# Varying a minibinder against the aspartate carbamoyltransferase regulatory chain

The target was the regulatory chain of a bacterial aspartate carbamoyltransferase.

Target sequence: MSQKEIPETGRLNIGGLNEGVVIDHIQAGGAMKIYEYLNLEKLDCSVAIIKNARSNKMGKKDIIKIEGPLDIDLNVLGVLDPNLTINIIKDNNIVAKHKLELPETVTGIIRCKNPRCITSIEQELPHSFKLTDRNRRIYRCIYCESKFKGSLVN

Starting binder sequence: MDEEEEEFIKEFLEPAKKLFKEINVDEEEFDSLLNFLKKNLKYFGDDSEVYLIHKGKKYKLIVKDGKPKEVIKQ

Modelled complex:
């Protein structure tokens, strides 16, 4: 029996995304925060980040391309910047544009930084935030009500 | 009919290939990067940086004056 062709898993296959996500129109300087918030290093995927790309729309921008069949909750990006363009790729084509909506609750991605919060003591509690002001995109910890407002850049 | 692609190969990809070879990136991994670089030529500016992350392998390609200047394995 023929052993195997080397599967494409082990290669960076970013240039011709067969399946994946493109996050576009990121404010220049914001890509690494997105990379951290989506926890992309933990996933078995290929990531390409272009920083300070030219943009007719913004002057300069960042872009993230993610290769692979990804099960990622992209709605957390709406907390950071609802104006991002998120394209879903399949068969080397854009098949959908993911519409960012502010989630009512965000769990496991944003950590509460209040040292008096129970989450600073109980390591196993999930950090969770609820939306309390939709217009300002303000979230509050469900335990101590500490405020969080996401931003890609200062 | 892709004059832009021919210029890209001569002016960007050949220098980039040399930079990656100097840090021992194998040819199959570079071919994957090549397709990415070709599709994004219009985004490269005077001071763009490209980070490539794959299964714990991280590379930074520094682009200056529209040309690849340095590749750093991170």
């Amino acid at each position: 029996m023929s052993q195997k062709e080397i599967p494409e898993t082990g290669r960076l296959n970013i240039g011709g995304l067969n399946e994946g996500v493109v996050i576009d129109h990121i404010q220049a300087g914001g890509a690494m925060k997105i990379y951290e918030y989506l926890n992309l290093e933990k996933l078995d995927c290929s990531v390409a980040i272009i920083k300070n790309a030219r943009s007719n729309k913004m002057g300069k921008k960042d872009i993230i391309k993610i290769e692979g069949p990804l099960d990622i909750d992209l709605n957390v990006l709406g907390v950071l910047d609802p104006n991002l363009t998120i394209n879903i790729i399949k068969d080397n084509n854009i098949v959908a544009k993911h519409k960012l909506e502010l989630p009512e609750t965000v769990t496991g991605i944003i950590r509460c930084k209040n040292p008096r919060c129970i989450t600073s003591i109980e390591q196993e509690l999930p950090h969770s935030f609820k939306l309390t002001d939709r217009n300002r995109r303000i979230y509050r910890c469900i335990y101590c009500e500490s405020k969080f407002k996401g931003s890609l850049v200062n | 009919m892709d004059e832009e692609e021919e210029e890209f190969i001569k002016e960007f990809l050949e220098p980039a290939k040399k930079l990656f070879k100097e840090i021992n990136v194998d040819e199959e991994e570079f071919d994957s990067l090549l397709n990415f670089l070709k599709k994004n030529l219009k985004y490269f500016g005077d001071d763009s940086e490209v980070y490539l992350i794959h299964k714990g392998k991280k590379y930074k390609l520094i682009v200056k004056d529209g040309k690849p200047k340095e590749v750093i394995k991170q």

All structures and effects on binding described here were computed, and none was measured.

## Round 1: K42H/K58E

The starting binder served as the first baseline. Its K42, in the second helix, grazed target R54, while K58, in the second strand, formed a salt bridge with target E41.

The predicted consequence of K42H/K58E was preserved binding, and the baseline stayed as it was. H42 still grazed target R54, but E58 found no lasting partner. Reversing the charge removed the bridge at no evident cost, suggesting that it contributed little.

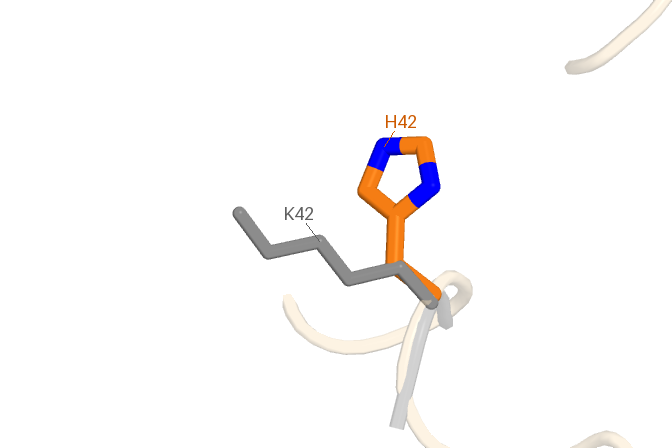
K42H, with no target residue near enough to draw; close-ups show old side chains in gray, new ones in orange and target residues in blue. In every panel, a dashed line is a polar contact in that particular model; the discussion ignores those that don't recur across predictions.

## Round 2: S32A/N35D

Both replacements fell in the binder's second helix. S32 rested against target L12 and hydrogen-bonded to the backbone of L12 and N13, while N35 brushed target G15 and G16.

Variant S32A/N35D behaved in the model as a binder equivalent to the baseline and was not kept. Neither new residue held a contact. Alanine has no hydroxyl to donate, so the serine's hydrogen bonds were probably dispensable.

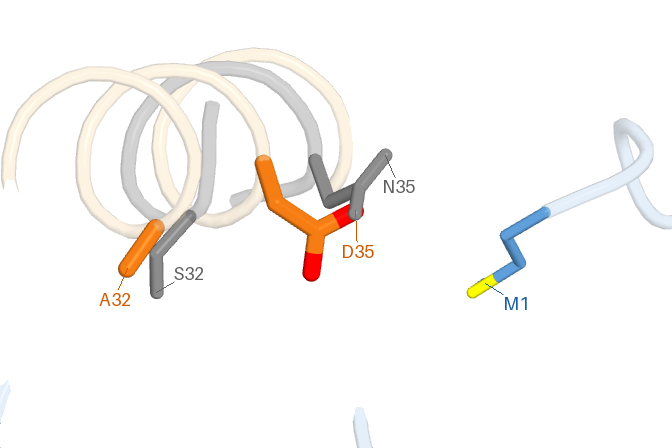
S32A/N35D near target M1, with the old binder laid onto the new pose.

## Round 3: F36Y/K55N

Binder F36, on the same helix, lay against target I14, G15, A48 and I50. K55, in the loop after the first strand, touched target G10.

It seemed from the prediction that the F36Y/K55N variant bound less strongly than the baseline, so it was dropped. Y36 kept the ring's contacts and added target K65, whereas N55 lost touch with the target. A hydroxyl on a largely nonpolar patch could have been costly, as could the lost lysine contact.

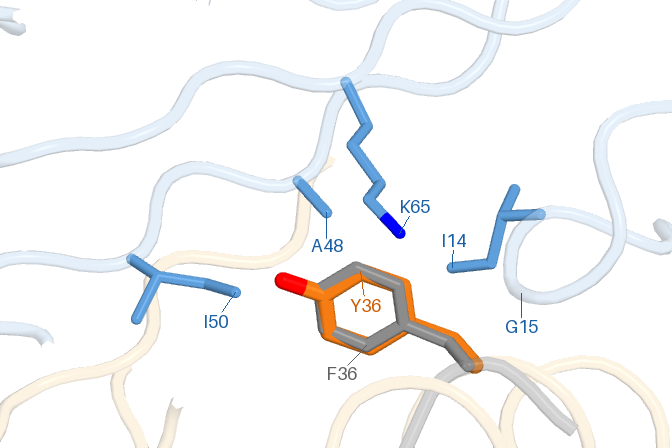
F36Y with target I14, G15, A48, I50 and K65.

## Round 4: E28D/V50S

Binder E28, in the second helix, only skimmed target R11. V50, in the first strand, made glancing contact with target I49 and I50.

The computed consequence of E28D/V50S was weakened binding, and the pair was discarded. The model could not place this variant reliably, so its contacts were unknown. Valine favors strands, and a small polar serine may have unsettled the one facing the target, though E28D could also have contributed.

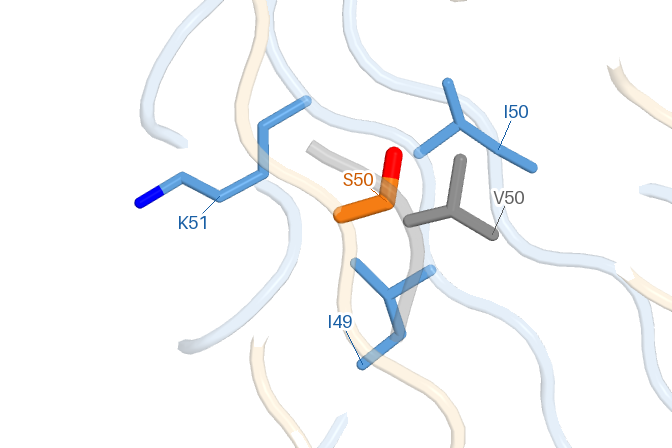
V50S with target I49, I50 and K51.

## Round 5: F36T/G45F

The binder's F36 ring covered the target patch of I14, G15, A48 and I50. G45, in the loop before the first strand, lay just within reach of target R54.

Variant F36T/G45F behaved as a compromised binder in the prediction and was set aside. The binder moved, T36 only brushed target S46, A48, K65 and E67, and F45 found no partner. Threonine was probably too small to stand in for the ring, and the loop may also have needed glycine's flexibility.

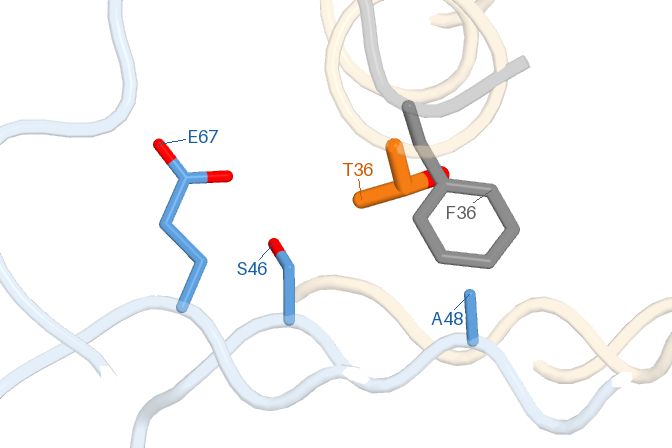
F36T with target S46, A48 and E67, the old binder laid onto the new pose.

## Round 6: K39L/V50D

Binder K39 reached from the second helix to target G15 and G16. V50 sat at the fringe of target I49 and I50.

The K39L/V50D variant was predicted to bind far less strongly than the baseline and was rejected. No trustworthy placement emerged. Aspartate is charged and a poor strand former, and the echo of round 4 suggested that position 50 needed a nonpolar residue, although neither round changed it alone.

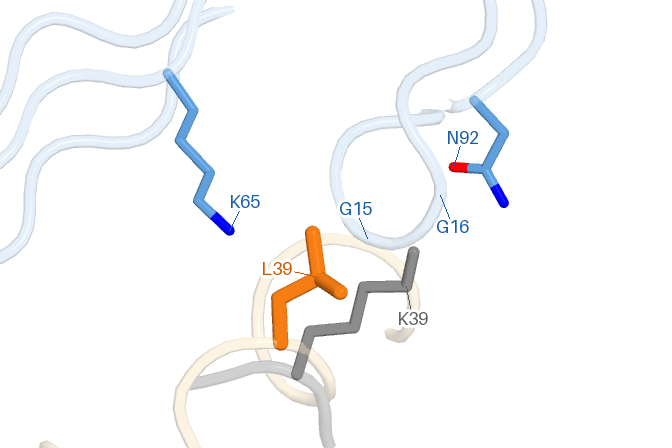
K39L with target G15, G16, K65 and N92, the variant laid onto the earlier design's pose.

## Round 7: S32I/K58H

This round returned to binder S32, hydrogen-bonded to the backbone of target L12 and N13, and binder K58, paired with target E41.

The modelled consequence of S32I/K58H was preserved binding, leaving the baseline unchanged. I32 leaned on target L12 without hydrogen bonds, and H58 made no persistent contact. As in rounds 1 and 2, these polar interactions appeared optional.

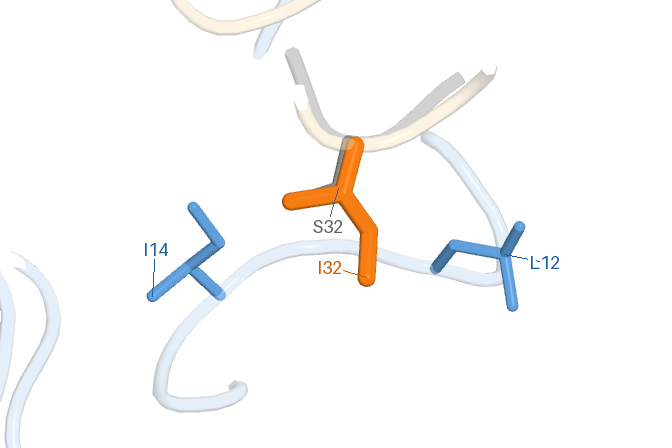
S32I with target L12 and I14, the old binder laid onto the new pose.

## Round 8: D31T/S48T

Binder D31, in the second helix, had no regular partner on the target. S48, just before the first strand, hydrogen-bonded to the backbone of target N52.

Variant D31T/S48T behaved as an improved binder in the model and became the baseline. T48 kept the hydrogen bond, T31 stayed out of contact, and binder Y43 and F44 settled against target I50. Threonine retains a hydroxyl while favoring an extended backbone, which may have steadied the strand's entrance, but the two replacements were not tested separately.

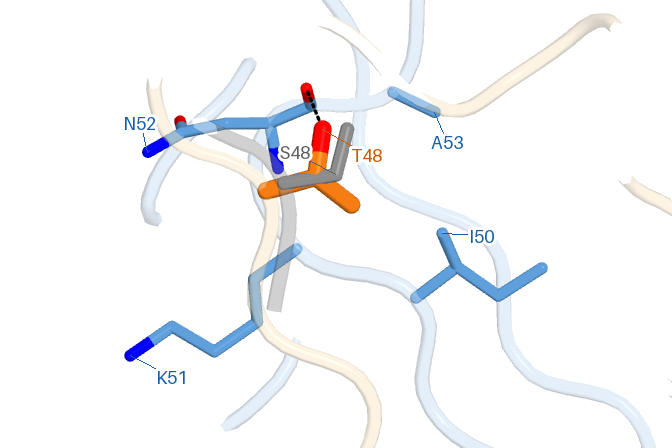
S48T with target I50, K51, N52 and A53.

## Round 9: G45L/L52P

Binder G45 lightly touched target R54, and L52, in the first strand, rested on target A48.

It seemed from the model that the G45L/L52P variant bound far less strongly than the baseline, and it went no further. L45 still grazed target R54, while P52 only skimmed target V47 and A48. The binder shifted, pulling its F36 off target I14 and I50. Proline lacks an amide hydrogen and distorts strands, making it the likelier cause, though the loop's glycine was lost too.

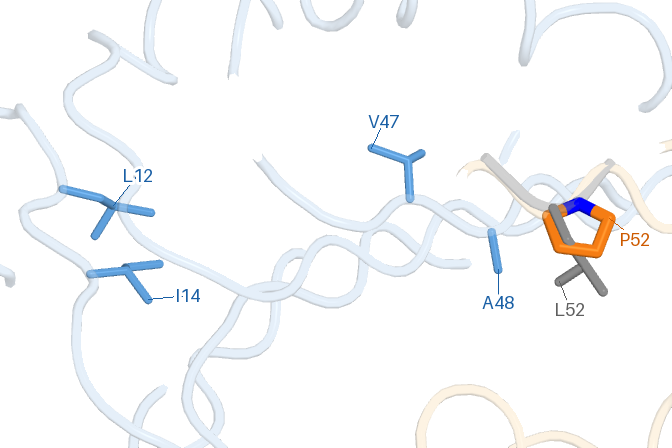
L52P with target L12, I14, V47 and A48.

## Round 10: K10R/Y51F

Binder K10, in the first helix, made no sustained contact. Y51, in the first strand, paired its backbone with target I49 and laid its ring against target I49 and K51.

The predicted consequence of K10R/Y51F was strengthened binding, and both replacements were carried forward. R10 stayed clear of the target, while F51 kept the backbone pairing and the contact with target K51. The binder repositioned: its L33 reached target S46 and V47, its S32 hydrogen-bonded to target E67, and its F36 left target I14. This new seating may have helped, but the local contacts did not explain the gain.

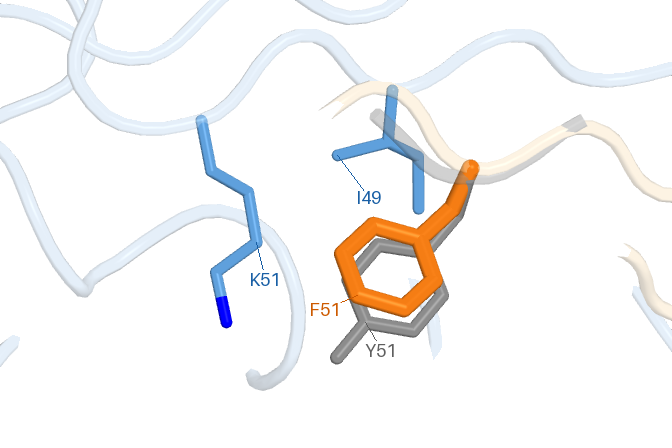
Y51F with target I49 and K51.

## Round 11: F44M/K55T

Binder F44, in the loop after the second helix, pressed against target I50 and made a backbone hydrogen bond to target R54. K55 now brushed target D44 and C45.

Variant F44M/K55T behaved as a compromised binder computationally and was not adopted. M44 kept the backbone bond but lost target I50, T55 touched nothing consistently, and binder L33 left target S46, V47 and A48. Reduced nonpolar contact was a plausible cause, although replacing K55 had also accompanied the decline in round 3.

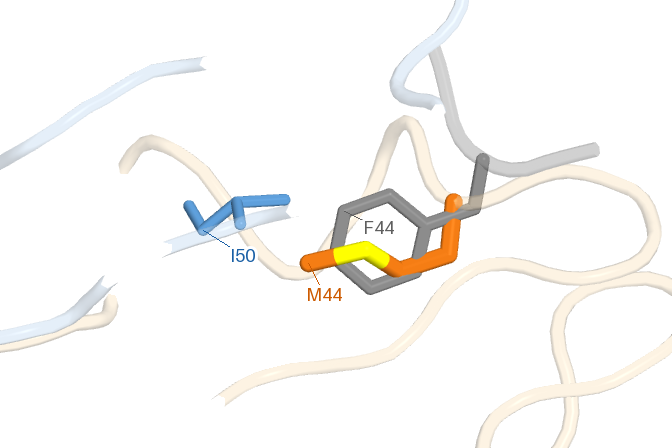
F44M with target I50.

## Round 12: E49W/F51S

Binder E49 and F51 paired their backbones with target K51 and I49, respectively. The F51 ring also touched target K51.

The E49W/F51S variant was expected to bind about as strongly as the baseline, which stayed in place. Both backbone pairings survived, and W49 took over the contact with target K51 that S51 could not make. These positions seemed to work mainly through their backbones, though one ring may have compensated for the other.

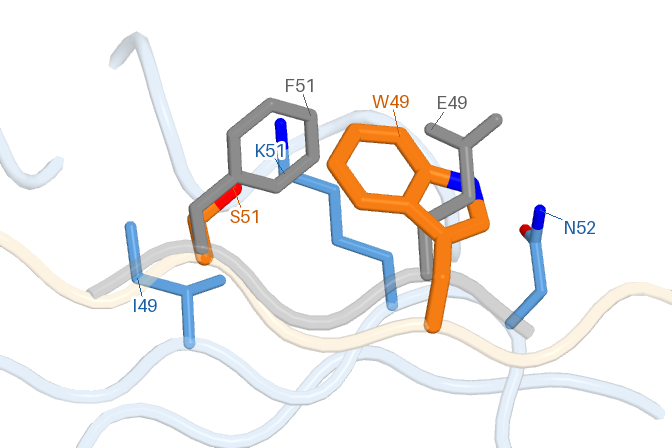
E49W/F51S with target I49, K51 and N52.

## Round 13: L52V/K58R

Binder L52 sat against target A48, and binder K58 still formed its salt bridge with target E41.

The computed consequence of L52V/K58R was weakened binding, so neither replacement was retained. The binder shifted, with V52 only grazing target V47 and R58 only grazing target Y35 and E41. Earlier replacements at 58 had been tolerated, so suspicion fell on position 52. Valine suits strands but, like proline, lacks leucine's reach.

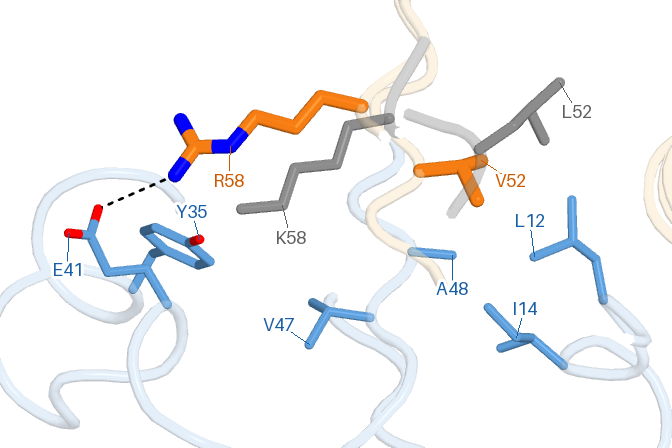
L52V/K58R with target L12, I14, Y35, E41, V47 and A48, the old binder laid onto the new pose.

## Round 14: F51W/H54E

Binder F51 paired with target I49 and leaned on target K51. Farther along the strand, H54 hydrogen-bonded to target S46.

Variant F51W/H54E behaved in the prediction as a binder equivalent to the baseline and was passed over. W51 extended to target M32, while E54 kept the S46 bond and added bonds to the backbone of target L12 and N13. However, the binder moved and its L33 left target S46 and V47, so gains and losses may have cancelled.

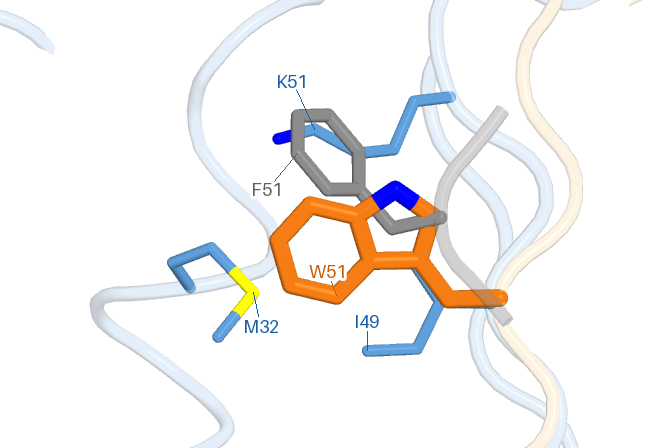
F51W with target M32, I49 and K51.

## Round 15: L33I/Y43W

In the binder's second helix, L33 lay across target S46, V47 and A48. Y43 touched target R54 and paired with its backbone.

It seemed from the model that the L33I/Y43W variant bound about as strongly as the baseline, which was retained. The binder adopted a different position, with I33 out of contact and W43 against target V22, I50, I63 and K65 instead of R54. The large ring's nonpolar contacts perhaps just made up for those surrendered.

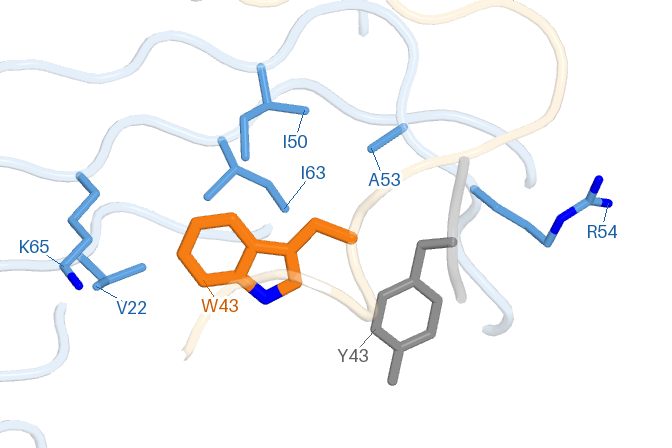
Y43W with target V22, I50, A53, R54, I63 and K65.

## Round 16: E14D/Y43L

Binder E14, in the first helix, did not engage the target. Y43 met target R54 through both backbone and side chain.

The modelled consequence of E14D/Y43L was strengthened binding, making this the new baseline. D14 remained out of contact, L43 kept only the backbone pairing, and binder K42 gained a backbone hydrogen bond to target R54. The salt bridge from binder K58 disappeared. A smaller, helix-friendly leucine may have let the helix end sit better, though E14D could have shared the credit.

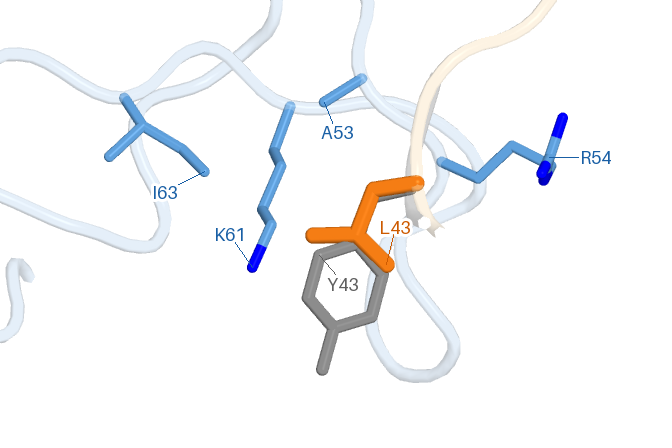
Y43L with target A53, R54, K61 and I63.

## Round 17: F36W/K42W

Binder F36 now nestled among target V22, A48, I50 and K65, and binder K42 made its backbone bond to target R54.

Variant F36W/K42W behaved as an equivalent binder in the model, so the baseline held. W36 kept the ring's contacts and added target I63, W42 kept the backbone bond, and binder I53 lost its packing against target V47. The patch apparently had room for a larger ring without rewarding it.

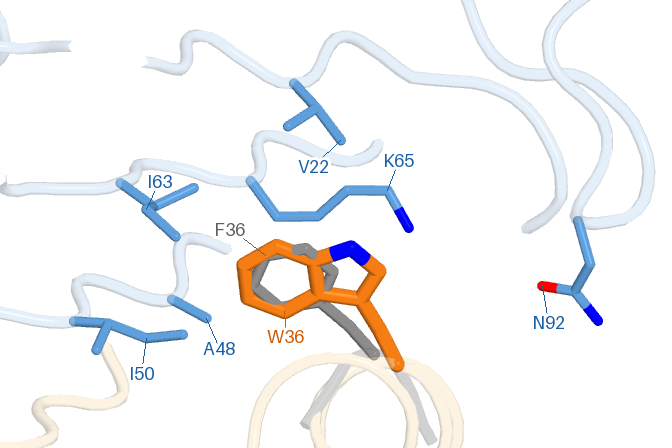
F36W with target V22, A48, I50, I63, K65 and N92.

## Round 18: N40D/D47G

Binder N40, in the second helix, touched target I50. D47, in the following loop, made a backbone hydrogen bond to target N52 and a salt bridge with target K60.

The N40D/D47G variant was predicted to bind about as strongly as the baseline and was not kept. D40 gained a salt bridge with target K65, while G47 retained only the backbone bond. Binder F36 also left target A48 and I50. Trading one bridge for another seemingly brought no net benefit.

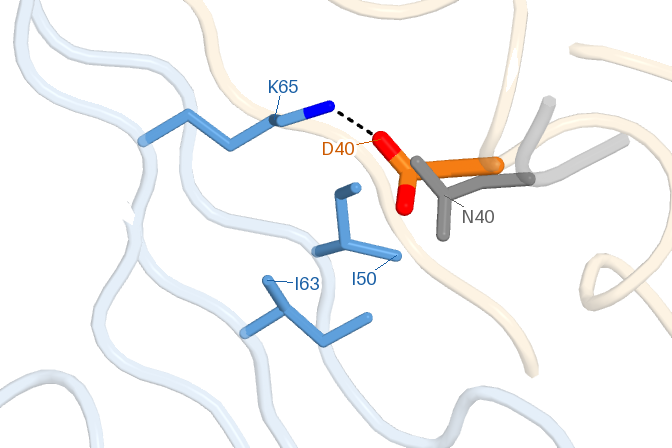
N40D with target I50, I63 and K65.

## What the target wants from a binder

The best design came from round 16 and carried K10R/E14D/D31T/Y43L/S48T/Y51F. It was predicted to bind far better than the start, with a confidently modelled interface.

Final binder sequence: MDEEEEEFIREFLDPAKKLFKEINVDEEEFTSLLNFLKKNLKLFGDDTEVFLIHKGKKYKLIVKDGKPKEVIKQ

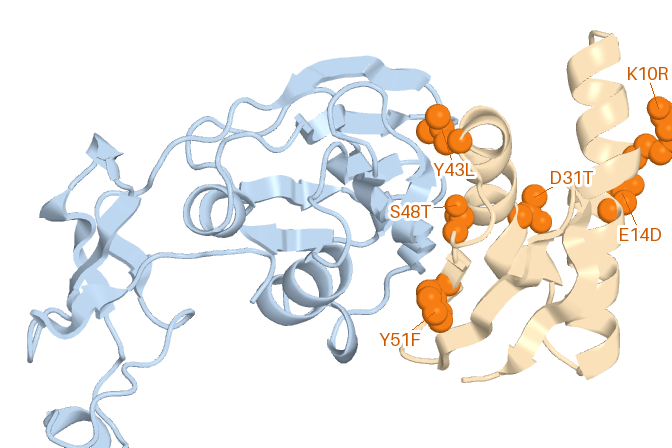
The final complex, with the target in pale blue, the binder in pale orange and side chains that differ from the start as orange spheres.

The predictions favored a binder that extended the target's sheet. Binder E49, F51 and I53 paired their backbones with target K51, I49 and V47, and binder K55 continued the pairing at target C45. Side chains at 49 and 51 could vary, but the favored strand kept valine at 50, leucine at 52 against target A48, and isoleucine at 53 (never varied) against target Y35 and V47.

Beside the strand, the predictions favored nonpolar cover for target V22, A48 and I50, supplied by binder L33, F36, L37 and F44. Phenylalanine or tryptophan suited position 36. Backbone bonds from binder 42–44 held target R54, with leucine at 43 in the best design, while threonine at 48 and histidine at 54 hydrogen-bonded to target N52 and S46. Salt bridges and the hydrogen bonds from binder position 32 seemed to matter little.

Since every replacement came with a partner, the warnings are inferences. The predictions went against designs with serine or aspartate at binder position 50, proline or valine at 52, threonine or tyrosine at 36, methionine at 44, bulky residues in place of G45, or short polar ones in place of K55.